# Editing a nanobody against a Streptomyces anti-sigma factor antagonist

The target was an anti-sigma factor antagonist from Streptomyces, possibly a single domain of it.

Target sequence: MNPLAARGPHRVTLATRADCTVITLTGDMDLDHVGPLRTALQEACAAPTAPERVVIDLSRLDFCDSAGLNALLHARSLCEQHRRTLTLTDPGPQFYRLLRITGTDALFDLSYPGTPDGSPDAAR

Starting nanobody, numbered sequentially along the chain: EVQLVESGGGLVQPGGSLRLSCAASGRTFSIYAMAWYRQAPGKGRELVAGITRDGSTDYADSVKGRFTISRDNAKNTLYLQMNSLRPEDTAVYYCAAFDFDLGGGYGKIEFLLLYWGQGTLVTVSS

Here is the predicted structure of the unmutated complex.
């Protein structure tokens, strides 16, 4: 692992709104970069005062491997345990392809807010 | 755990063809979803093609119609047939395997492991 890679610009940002927590992912989510994502997910999904809805904004995610996907799978379980909802928004075509190849696309609630009906058609 | 070794890369003219192979060693090759990734010089990694455990395939738009992913479970081998090659296909190509049956039981995916090969270089140049 390159220690300086962990100090890159804000790969994970967390913003709390009145009715949701939004976590925005930028760049790569692999083993070297996933630590801040895990921290943000724990805070959004499990903290007693966090809002009921958790939204992961994937619009700036360039690359995600099993480390990033595992963090999101764990967040699914954590949100369910704490009676919160998890939505992934604006997955790019590479990320959506990863979900289909692994068979995990049915496990997540996917949303495309820029599409009038929220359809995932543009991501393919 | 699985070890993946790619082969079949090389120098080819535009319009040419190559077939990449990925030999997998380890147990139960048929339980992995598999993929080919590529990384061109100075660029990020790109998922090029994937194949599910049951044989369904998916492709990046940039290669659709030109590349074909396939697997031979009896030989523990993943293939990528690359036709109508272009200079922008120049990259190191990596085989990847996704293992997600590590203790979550059937029908419940708790976490995934990703295995990578070492890569094979494809250069498309006149």
């Amino acid at each position: 692992m390159n220690p300086l890679a962990a100090r890159g610009p804000h790969r994970v940002t967390l913003a709390t709104r009145a009715d949701c927590t939004v976590i925005t992912l930028t760049g790569d989510m692999d083993l070297d970069h996933v630590g801040p994502l895990r921290t943000a997910l724990q805070e959004a999904c499990a903290a007693p005062t966090a809002p009921e809805r958790v939204v992961i904004d994937l619009s700036r995610l360039d690359f995600c491997d099993s480390a990033g996907l595992n963090a999101l799978l764990h967040a699914r379980s954590l949100c369910e345990q704490h009676r919160r909802t998890l939505t992934l928004t604006d997955p790019g075509p590479q990320f959506y392809r990863l979900l289909r190849i692994t068979g995990t696309d049915a496990l997540f609630d996917l949303s495309y807010p820029g599409t009038p009906d929220g359809s995932p058609d543009a991501a393919r | 755990e699985v070890q993946l070794v790619e082969s079949g890369g090389g120098l080819v003219q535009p319009g040419g063809s190559l077939r990449l192979s990925c030999a997998a060693s380890g147990r139960t090759f048929s339980i992995y979803a598999m993929a080919w990734y590529r990384q061109a010089p100075g660029k990020g990694r790109e998922l090029v093609a994937g194949i599910t455990r049951d044989g369904s395939t998916d492709y990046a738009d940039s290669v659709k119609g030109r590349f074909t992913i396939s697997r031979d479970n009896a030989k523990n081998t993943l293939y990528l047939q690359m036709n109508s090659l272009r200079p922008e296909d120049t990259a190191v190509y990596y085989c990847a395997a996704f293992d997600f049956d590590l203790g979550g039981g059937y029908g419940k995916i708790e976490f995934l492991l990703l295995y990578w090969g070492q890569g094979t270089l494809v250069t498309v140049s006149s």

Nothing here was measured in an experiment; both the structures and the effects on binding were computed.

## 1. Arg53Ser

Arg53, in the binder's second complementarity-determining region (CDR2), had no consistent contact with the target. With serine there, predicted binding was weaker, and the starting design remained the incumbent, the best design so far. Ser53 found no partner either, so the contacts did not explain the loss.

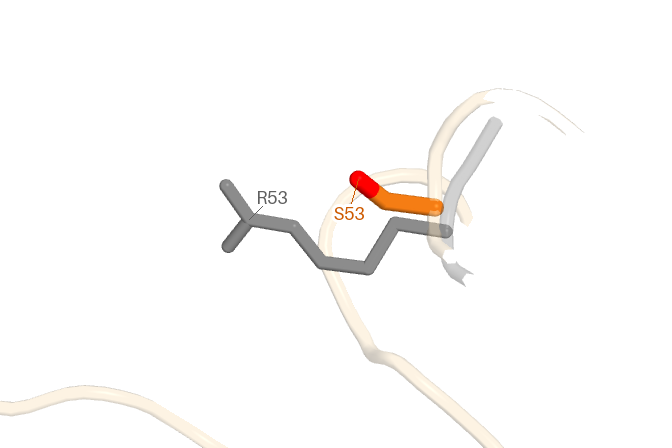
Arg53Ser, with the old side chain gray and the new one orange; target residues, blue in close-ups, are too distant to appear here. Each close-up shows one of several predicted models, with close polar atoms joined by dashes; only those that persist from model to model count as bonds in the text.

## 2. Phe98Ser/Leu114Met

In CDR3, Phe98 rested against the target's Leu98, Ile101 and Thr102, while Leu114 met target Ser66. The calculation strongly disfavored this pair of edits. No reliable pose emerged, so new contacts could not be assigned. Replacing an aromatic ring with a small polar group probably left a hydrophobic patch uncovered, although this variant did not separate the edits.

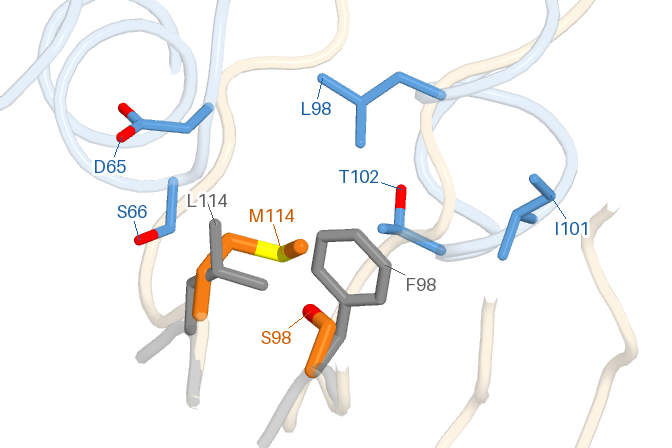
Phe98Ser/Leu114Met laid onto the incumbent's pose, with target Asp65, Ser66, Leu98, Ile101 and Thr102.

## 3. Ile109Pro/Glu110Pro

Ile109 of CDR3 lay against target Thr104 and Leu107, and its neighbor Glu110 grazed target Leu73 and Ser77. The paired prolines were predicted to be neutral and were not kept. Pro109 only brushed Ser77, but Pro110 took over the contact with Leu107, so one position may have made up for the other.

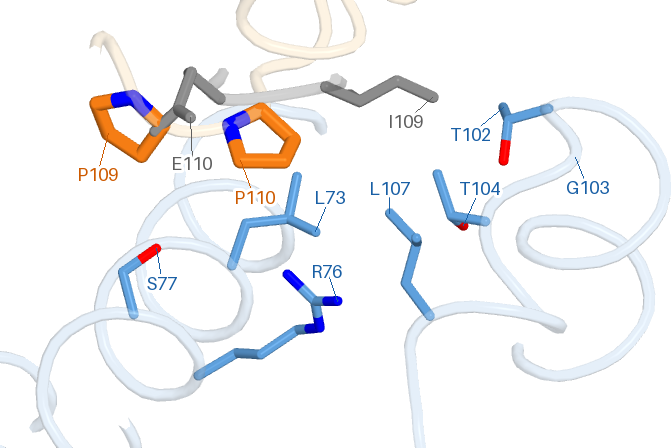
Ile109Pro/Glu110Pro near target Leu73, Arg76, Ser77, Thr104 and Leu107.

## 4. Thr52Leu/Glu110Leu

Thr52 of CDR2 touched target Ile101, while the binder's Glu110 skimmed target Leu73 and Ser77. Predicted binding was weaker with the leucines, and the incumbent stayed. Leu52 still reached Ile101, and Leu110 made only glancing contacts. Elsewhere, binder Ala33 lost Ile101, and binder Asp58 no longer lay snugly against target Arg97. The larger side chain at 52 may have displaced its neighbors, though its effect was not isolated.

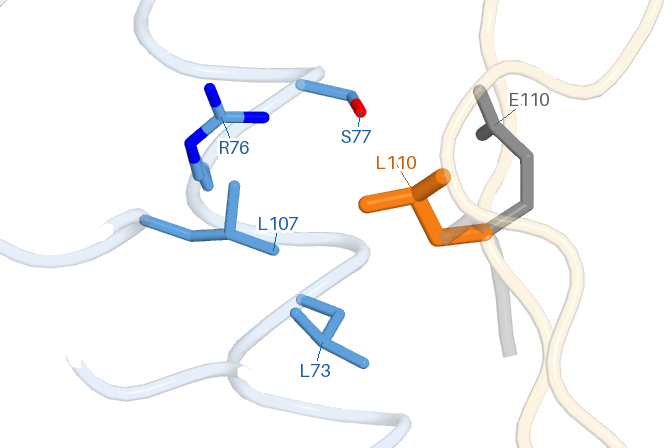
Glu110Leu with target Leu73, Arg76, Ser77 and Leu107.

## 5. Glu110Arg

This edit reversed the charge of binder Glu110, which sat loosely by target Leu73 and Ser77. Predicted binding was essentially unchanged, and glutamate was retained. Arg110 merely grazed Leu73. Neither side chain formed a salt bridge in these models, which probably explained the indifference to charge.

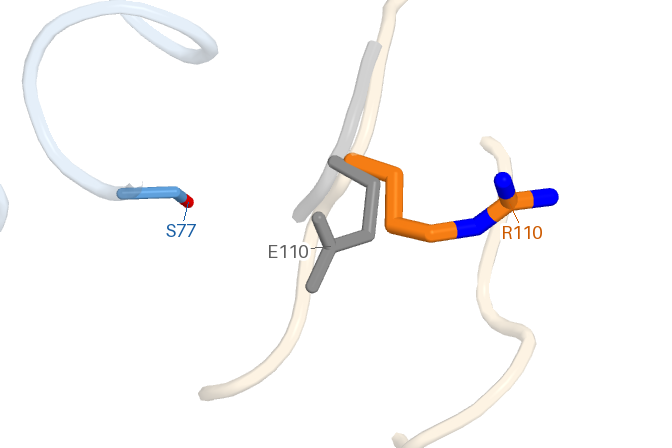
Glu110Arg beside target Ser77.

## 6. Leu114Met

Leu114, near the end of CDR3, leaned on target Ser66. Methionine made predicted binding stronger, and this variant became the incumbent. Met114 settled against Asp65, in the adjoining target loop; its longer, unbranched side chain may have followed that surface more easily. The result also pointed to Phe98Ser as the likely source of the loss in variant 2.

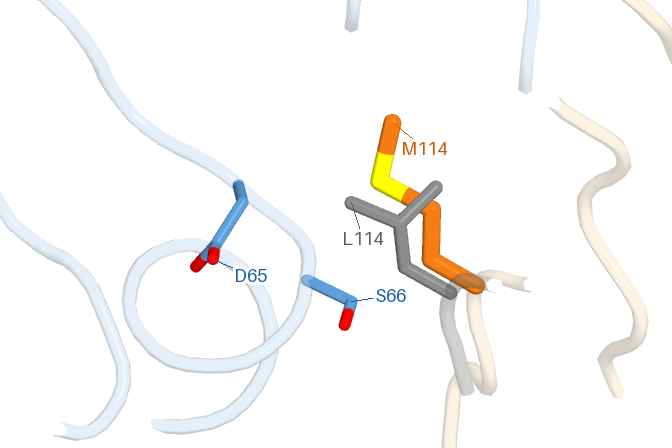
Leu114Met with target Asp65 and Ser66.

## 7. Gly107Arg

Gly107 in CDR3 had no regular partner on the target. Adding a long, charged side chain was predicted to be neutral, and the edit was set aside. Arg107 only brushed target Leu107, suggesting a position with room to spare and little to grip.

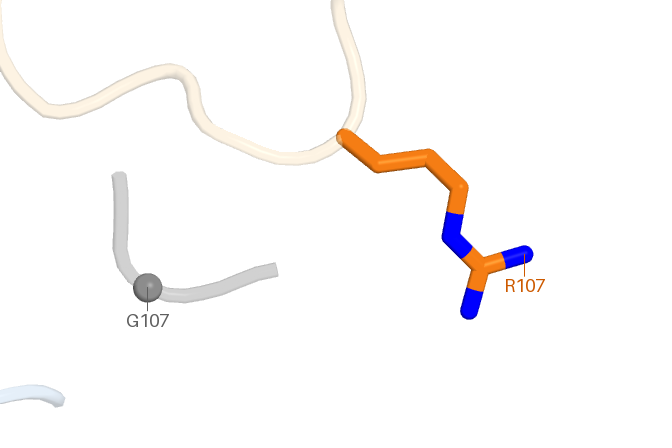
Gly107Arg, with the old binder laid onto the new pose and no target residue near enough to draw.

## 8. Ala33Leu/Tyr106Val/Phe111His

Ala33 of CDR1 sat against target Ile101. In CDR3, Tyr106 had no stable contact, and Phe111 lightly touched target Asn70. The combination was disfavored by the calculation.

Leu33 reached target Ile101 and Thr102, Val106 grazed target Arg76, and His111 held no contact. Meanwhile, the binder's Thr52 and Phe98 both lost Ile101. As in variant 4, added bulk beside Ile101 may have crowded out other residues, but the CDR3 edits could also have contributed.

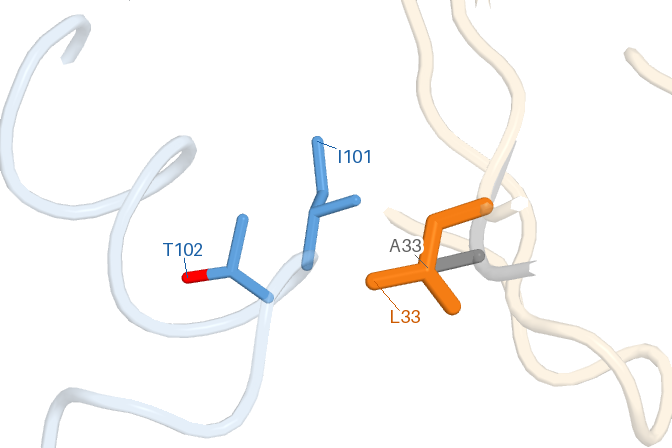
Ala33Leu with target Ile101 and Thr102.

## 9. Gly107Ala

Binder Gly107, still without a target partner, received a methyl group. The calculation showed no real preference, so glycine stayed. Ala107 also stood clear of the target. Together with the arginine result, this suggested that glycine's special flexibility was not needed here.

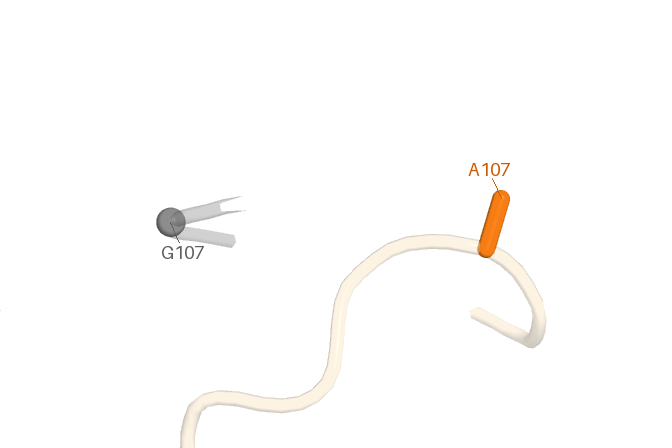
Gly107Ala, with the old binder superimposed on the new pose and no target residue within drawing range.

## 10. Asp58Glu

Asp58 of CDR2 lay against target Arg97 and formed salt bridges with it and with Arg100. Lengthening the acid left predicted binding about the same, and the incumbent stood.

Glu58 kept the bridge to Arg100 and rested on that residue and target Ile101. Arg97 paired instead with binder Asp61, but also came near the like charge of binder Lys64. These gains and costs plausibly canceled.

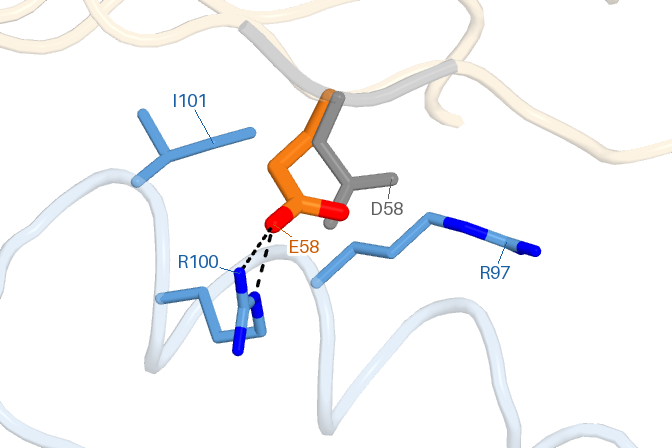
Asp58Glu with target Arg97, Arg100 and Ile101.

## 11. Thr52Ser/Glu110Pro

In the incumbent, Thr52 touched target Ile101, and Glu110 had no persistent contact. Together the edits were predicted to be beneficial, and both were carried forward alongside Met114.

Ser52 preserved the Ile101 contact, while Pro110 nestled against target Leu73 and Leu107. Binder Ile109 moved from Leu107 to target His74 and Ser77. Proline's nonpolar ring suited the leucines and may have steadied CDR3, but neither edit was tested alone, and Pro110 had been part of a neutral pair in variant 3.

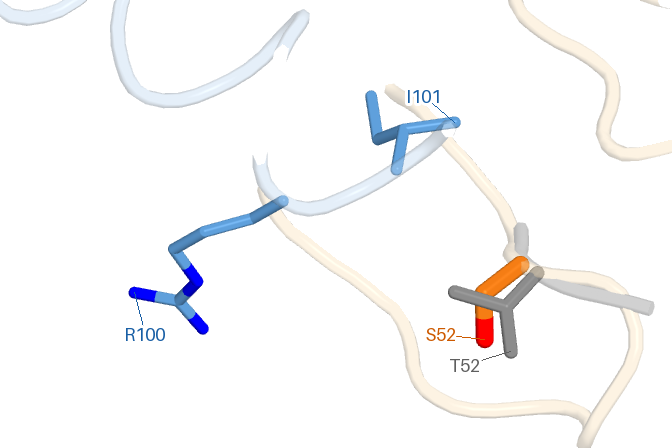
Thr52Ser with target Arg100 and Ile101.

## 12. Asp58Asn/Leu102Pro/Ile109Leu

Binder Asp58 held its salt bridges to target Arg97 and Arg100. In CDR3, Leu102 skimmed target Gly103, Thr104 and Leu107, and Ile109 met target His74 and Ser77. Predicted binding was stronger, making this variant the new incumbent.

Asn58 gave up the salt bridges and lay against target Arg97 and Ile101. Pro102 had no lasting contact, and Leu109 kept Ser77. Binder Ser52 traded its close fit against Ile101 for a hydrogen bond to the Arg100 backbone, and a backbone hydrogen bond to Arg97 passed from binder Tyr59 to Leu47. CDR2 may have seated better on the target helix, or proline may have stiffened CDR3; no single edit could be credited.

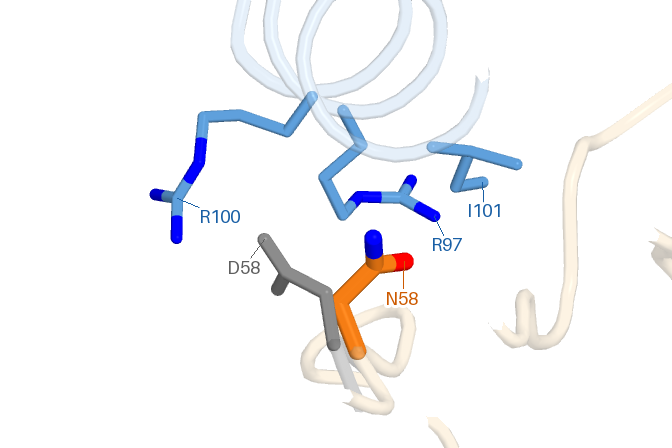
Asp58Asn with target Arg97, Arg100 and Ile101.

## 13. Ser52Tyr/Phe100His

Binder Ser52 was hydrogen-bonded to the backbone of target Arg100 and Ile101, and Phe100 of CDR3 covered target Thr104 and Leu107. This variant was predicted to be highly deleterious.

Tyr52 kept the hydrogen bonds and pressed on Ile101, but His100 had no stable contact. Framework Leu47 lost its close fit with target Gln94 and Leu98 and its bond to Arg97. New contacts from binder Tyr32, Glu46 and Leu112 did not compensate. Bulk at 52, lost hydrophobic cover at 100, or both could have been responsible.

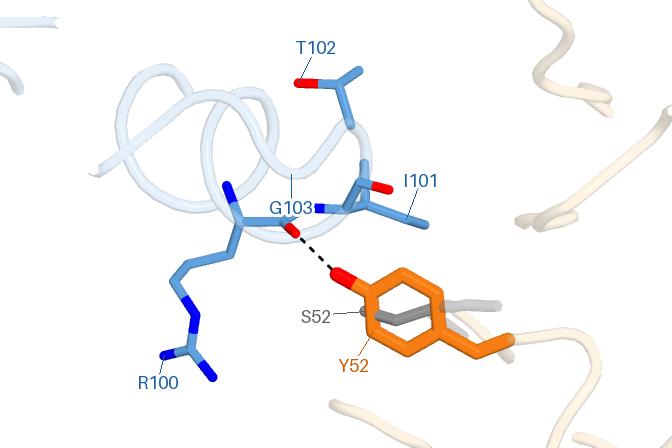
Ser52Tyr with target Arg100, Ile101, Thr102 and Gly103.

## 14. Gly50Ile

Gly50 of CDR2 made only faint contact with target Ile101. With isoleucine, predicted binding was much weaker.

Ile50 itself fitted against target Arg97 and Ile101, and binder Asn58 and Pro110 gained contacts too. However, binder Leu47 lost target Leu98 and Ile101, along with its backbone hydrogen bond to Arg97. Glycine's lack of a side chain probably allowed the target helix to approach Leu47, so filling that space cost more than the new contacts returned.

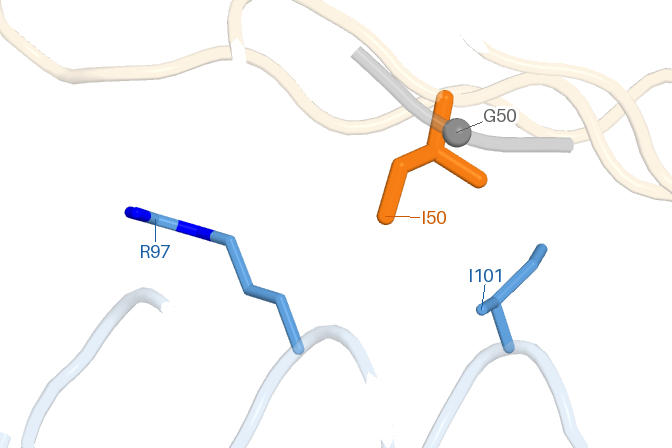
Gly50Ile with target Arg97 and Ile101.

## 15. Gly50Pro/Leu112Phe

Binder Gly50 grazed target Ile101. Leu112 of CDR3 sat among target Ser66, Leu69 and Thr102, with a backbone hydrogen bond to Asn70. The calculation heavily disfavored the pair.

Pro50 contacted Ile101, as did binder Ser52, but binder Leu47 and Asn58 lost it, and Ser52 lost its bond to target Arg100. Phe112 kept the backbone bond and touched target Leu69, Asn70, Leu73 and Thr104. The resemblance to variant 14 suggested crowding at 50, leaving the effect of Phe112 unresolved.

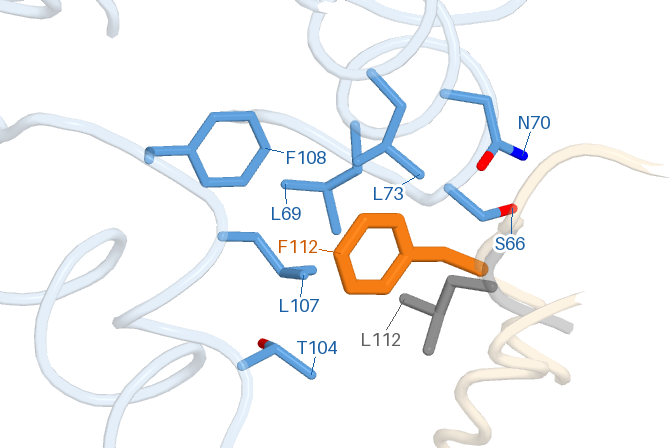
Leu112Phe among target Ser66, Leu69, Asn70, Leu73 and Thr104.

## 16. Asn58Gln

Binder Asn58 rested on target Arg97 and Ile101. The longer amide was predicted to be neutral, and asparagine was kept. Gln58 retained those contacts and added target Arg100. The backbone bond to Arg97 returned from binder Leu47 to Tyr59, and binder Asp61 formed a salt bridge with that arginine. This polar region apparently allowed several comparable arrangements.

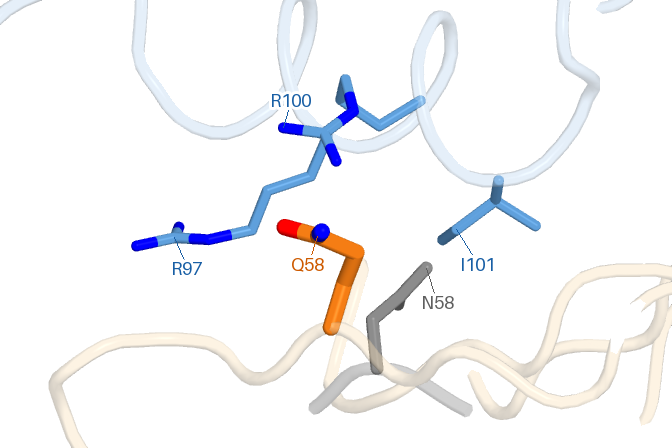
Asn58Gln with target Arg97, Arg100 and Ile101.

## 17. Phe98Leu/Phe111Tyr/Leu112Arg

Within CDR3, Phe98 covered target Leu98, Ile101 and Thr102, and Phe111 met target Asn70. Leu112 touched target Ser66, Leu69 and Thr102 and made its backbone bond to Asn70. Predicted binding was far weaker after these edits.

The pose shifted. Binder Leu98 only skimmed the old patch, Tyr111 made glancing contacts, and Arg112 lay against target Leu31. Binder Leu47, Ser52 and Asn58 also lost interactions. A charge in a largely nonpolar site and a smaller side chain at 98 were both plausible causes.

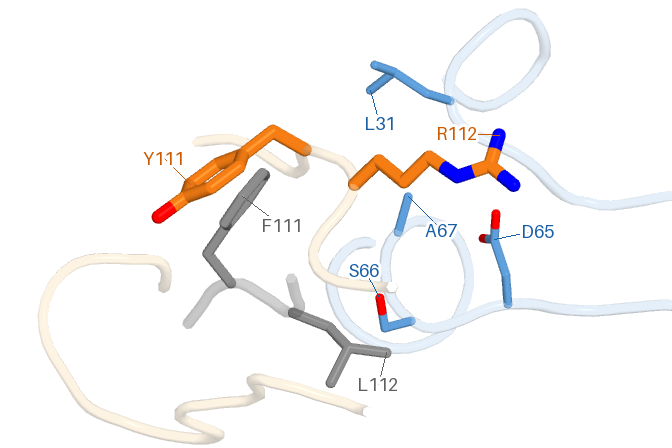
Phe111Tyr/Leu112Arg, with the old binder laid onto the new pose, near target Leu31, Asp65, Ser66 and Ala67.

## 18. Arg53Ser/Asn58Asp/Pro110Glu

On the binder, Arg53 had no consistent partner, Asn58 touched target Arg97 and Ile101, and Pro110 now only brushed target Leu73, Arg76 and Ser77. The variant was predicted to be deleterious and was dropped.

Ser53 remained without a contact, while Asp58 and Glu110 formed salt bridges with Arg97 and Arg76, respectively. Binder Ser52 lost its bond to target Arg100, and the backbone bond to Arg97 moved from binder Leu47 to Tyr59. Arg53Ser had been disfavored alone, so the acids were not necessarily at fault, but their salt bridges did not rescue the variant.

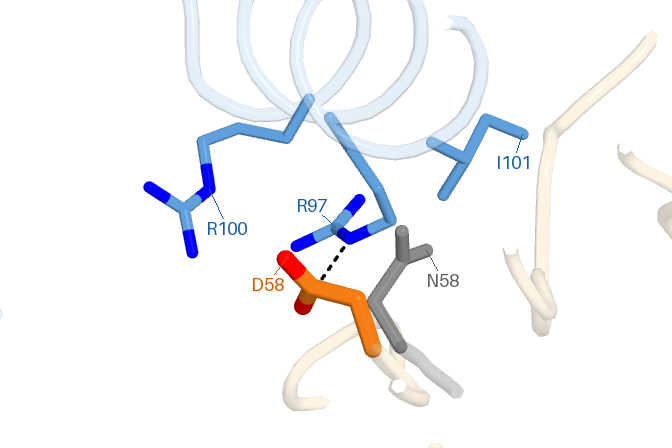
Asn58Asp with target Arg97, Arg100 and Ile101.

## The resulting design and what the target wants

The best design overall was variant 12, which carried Thr52Ser/Asp58Asn/Leu102Pro/Ile109Leu/Glu110Pro/Leu114Met. Its predicted binding was much stronger than that of the starting nanobody, and its interface was modeled with confidence.

Final sequence: EVQLVESGGGLVQPGGSLRLSCAASGRTFSIYAMAWYRQAPGKGRELVAGISRDGSTNYADSVKGRFTISRDNAKNTLYLQMNSLRPEDTAVYYCAAFDFDPGGGYGKLPFLLMYWGQGTLVTVSS

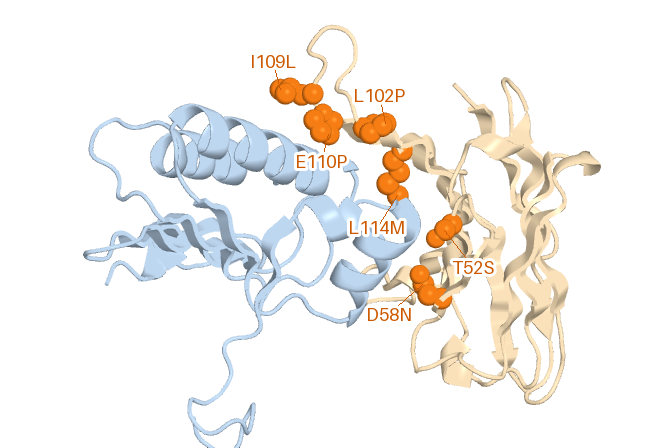
The whole final complex, with the target pale blue, the binder pale orange and side chains that differ from the start as orange spheres.

The predictions favored hydrophobic cover for the target's helical patch of Leu98, Ile101 and Thr102, supplied by binder Leu47, Phe98 and Ala33. Beside it, binder Phe100 covered target Thr104 and Leu107, while binder Leu109, Phe111 and Leu112 lined the target helix running from Ser66 to Ser77. Methionine was preferred to leucine at binder position 114, next to target Asp65, and was the only gain traced to a single edit. Framework Tyr37, Arg45 and Trp116 met target Phe63, with Arg45 also bridging to target Asp30, although no edit tested these residues.

Around target Ile101, the calculation favored small binder residues: alanine at 33, glycine at 50 and hydrogen-bonding serine at 52. Position 58 accepted either uncharged amide and did not need a salt bridge, and position 107 tolerated both replacements tried. Pro102, Leu109 and Pro110 were favored only as parts of combinations.

The predictions argued most directly against filling the space at binder position 50 and against serine in place of Arg53, despite that arginine's lack of contacts. Less directly, combined edits warned against bulk at 33 or 52, against shrinking Phe98, and against polar or charged replacements for Phe100 and Leu112. Variants that added contacts while pulling Leu47 off the hydrophobic patch were strongly disfavored.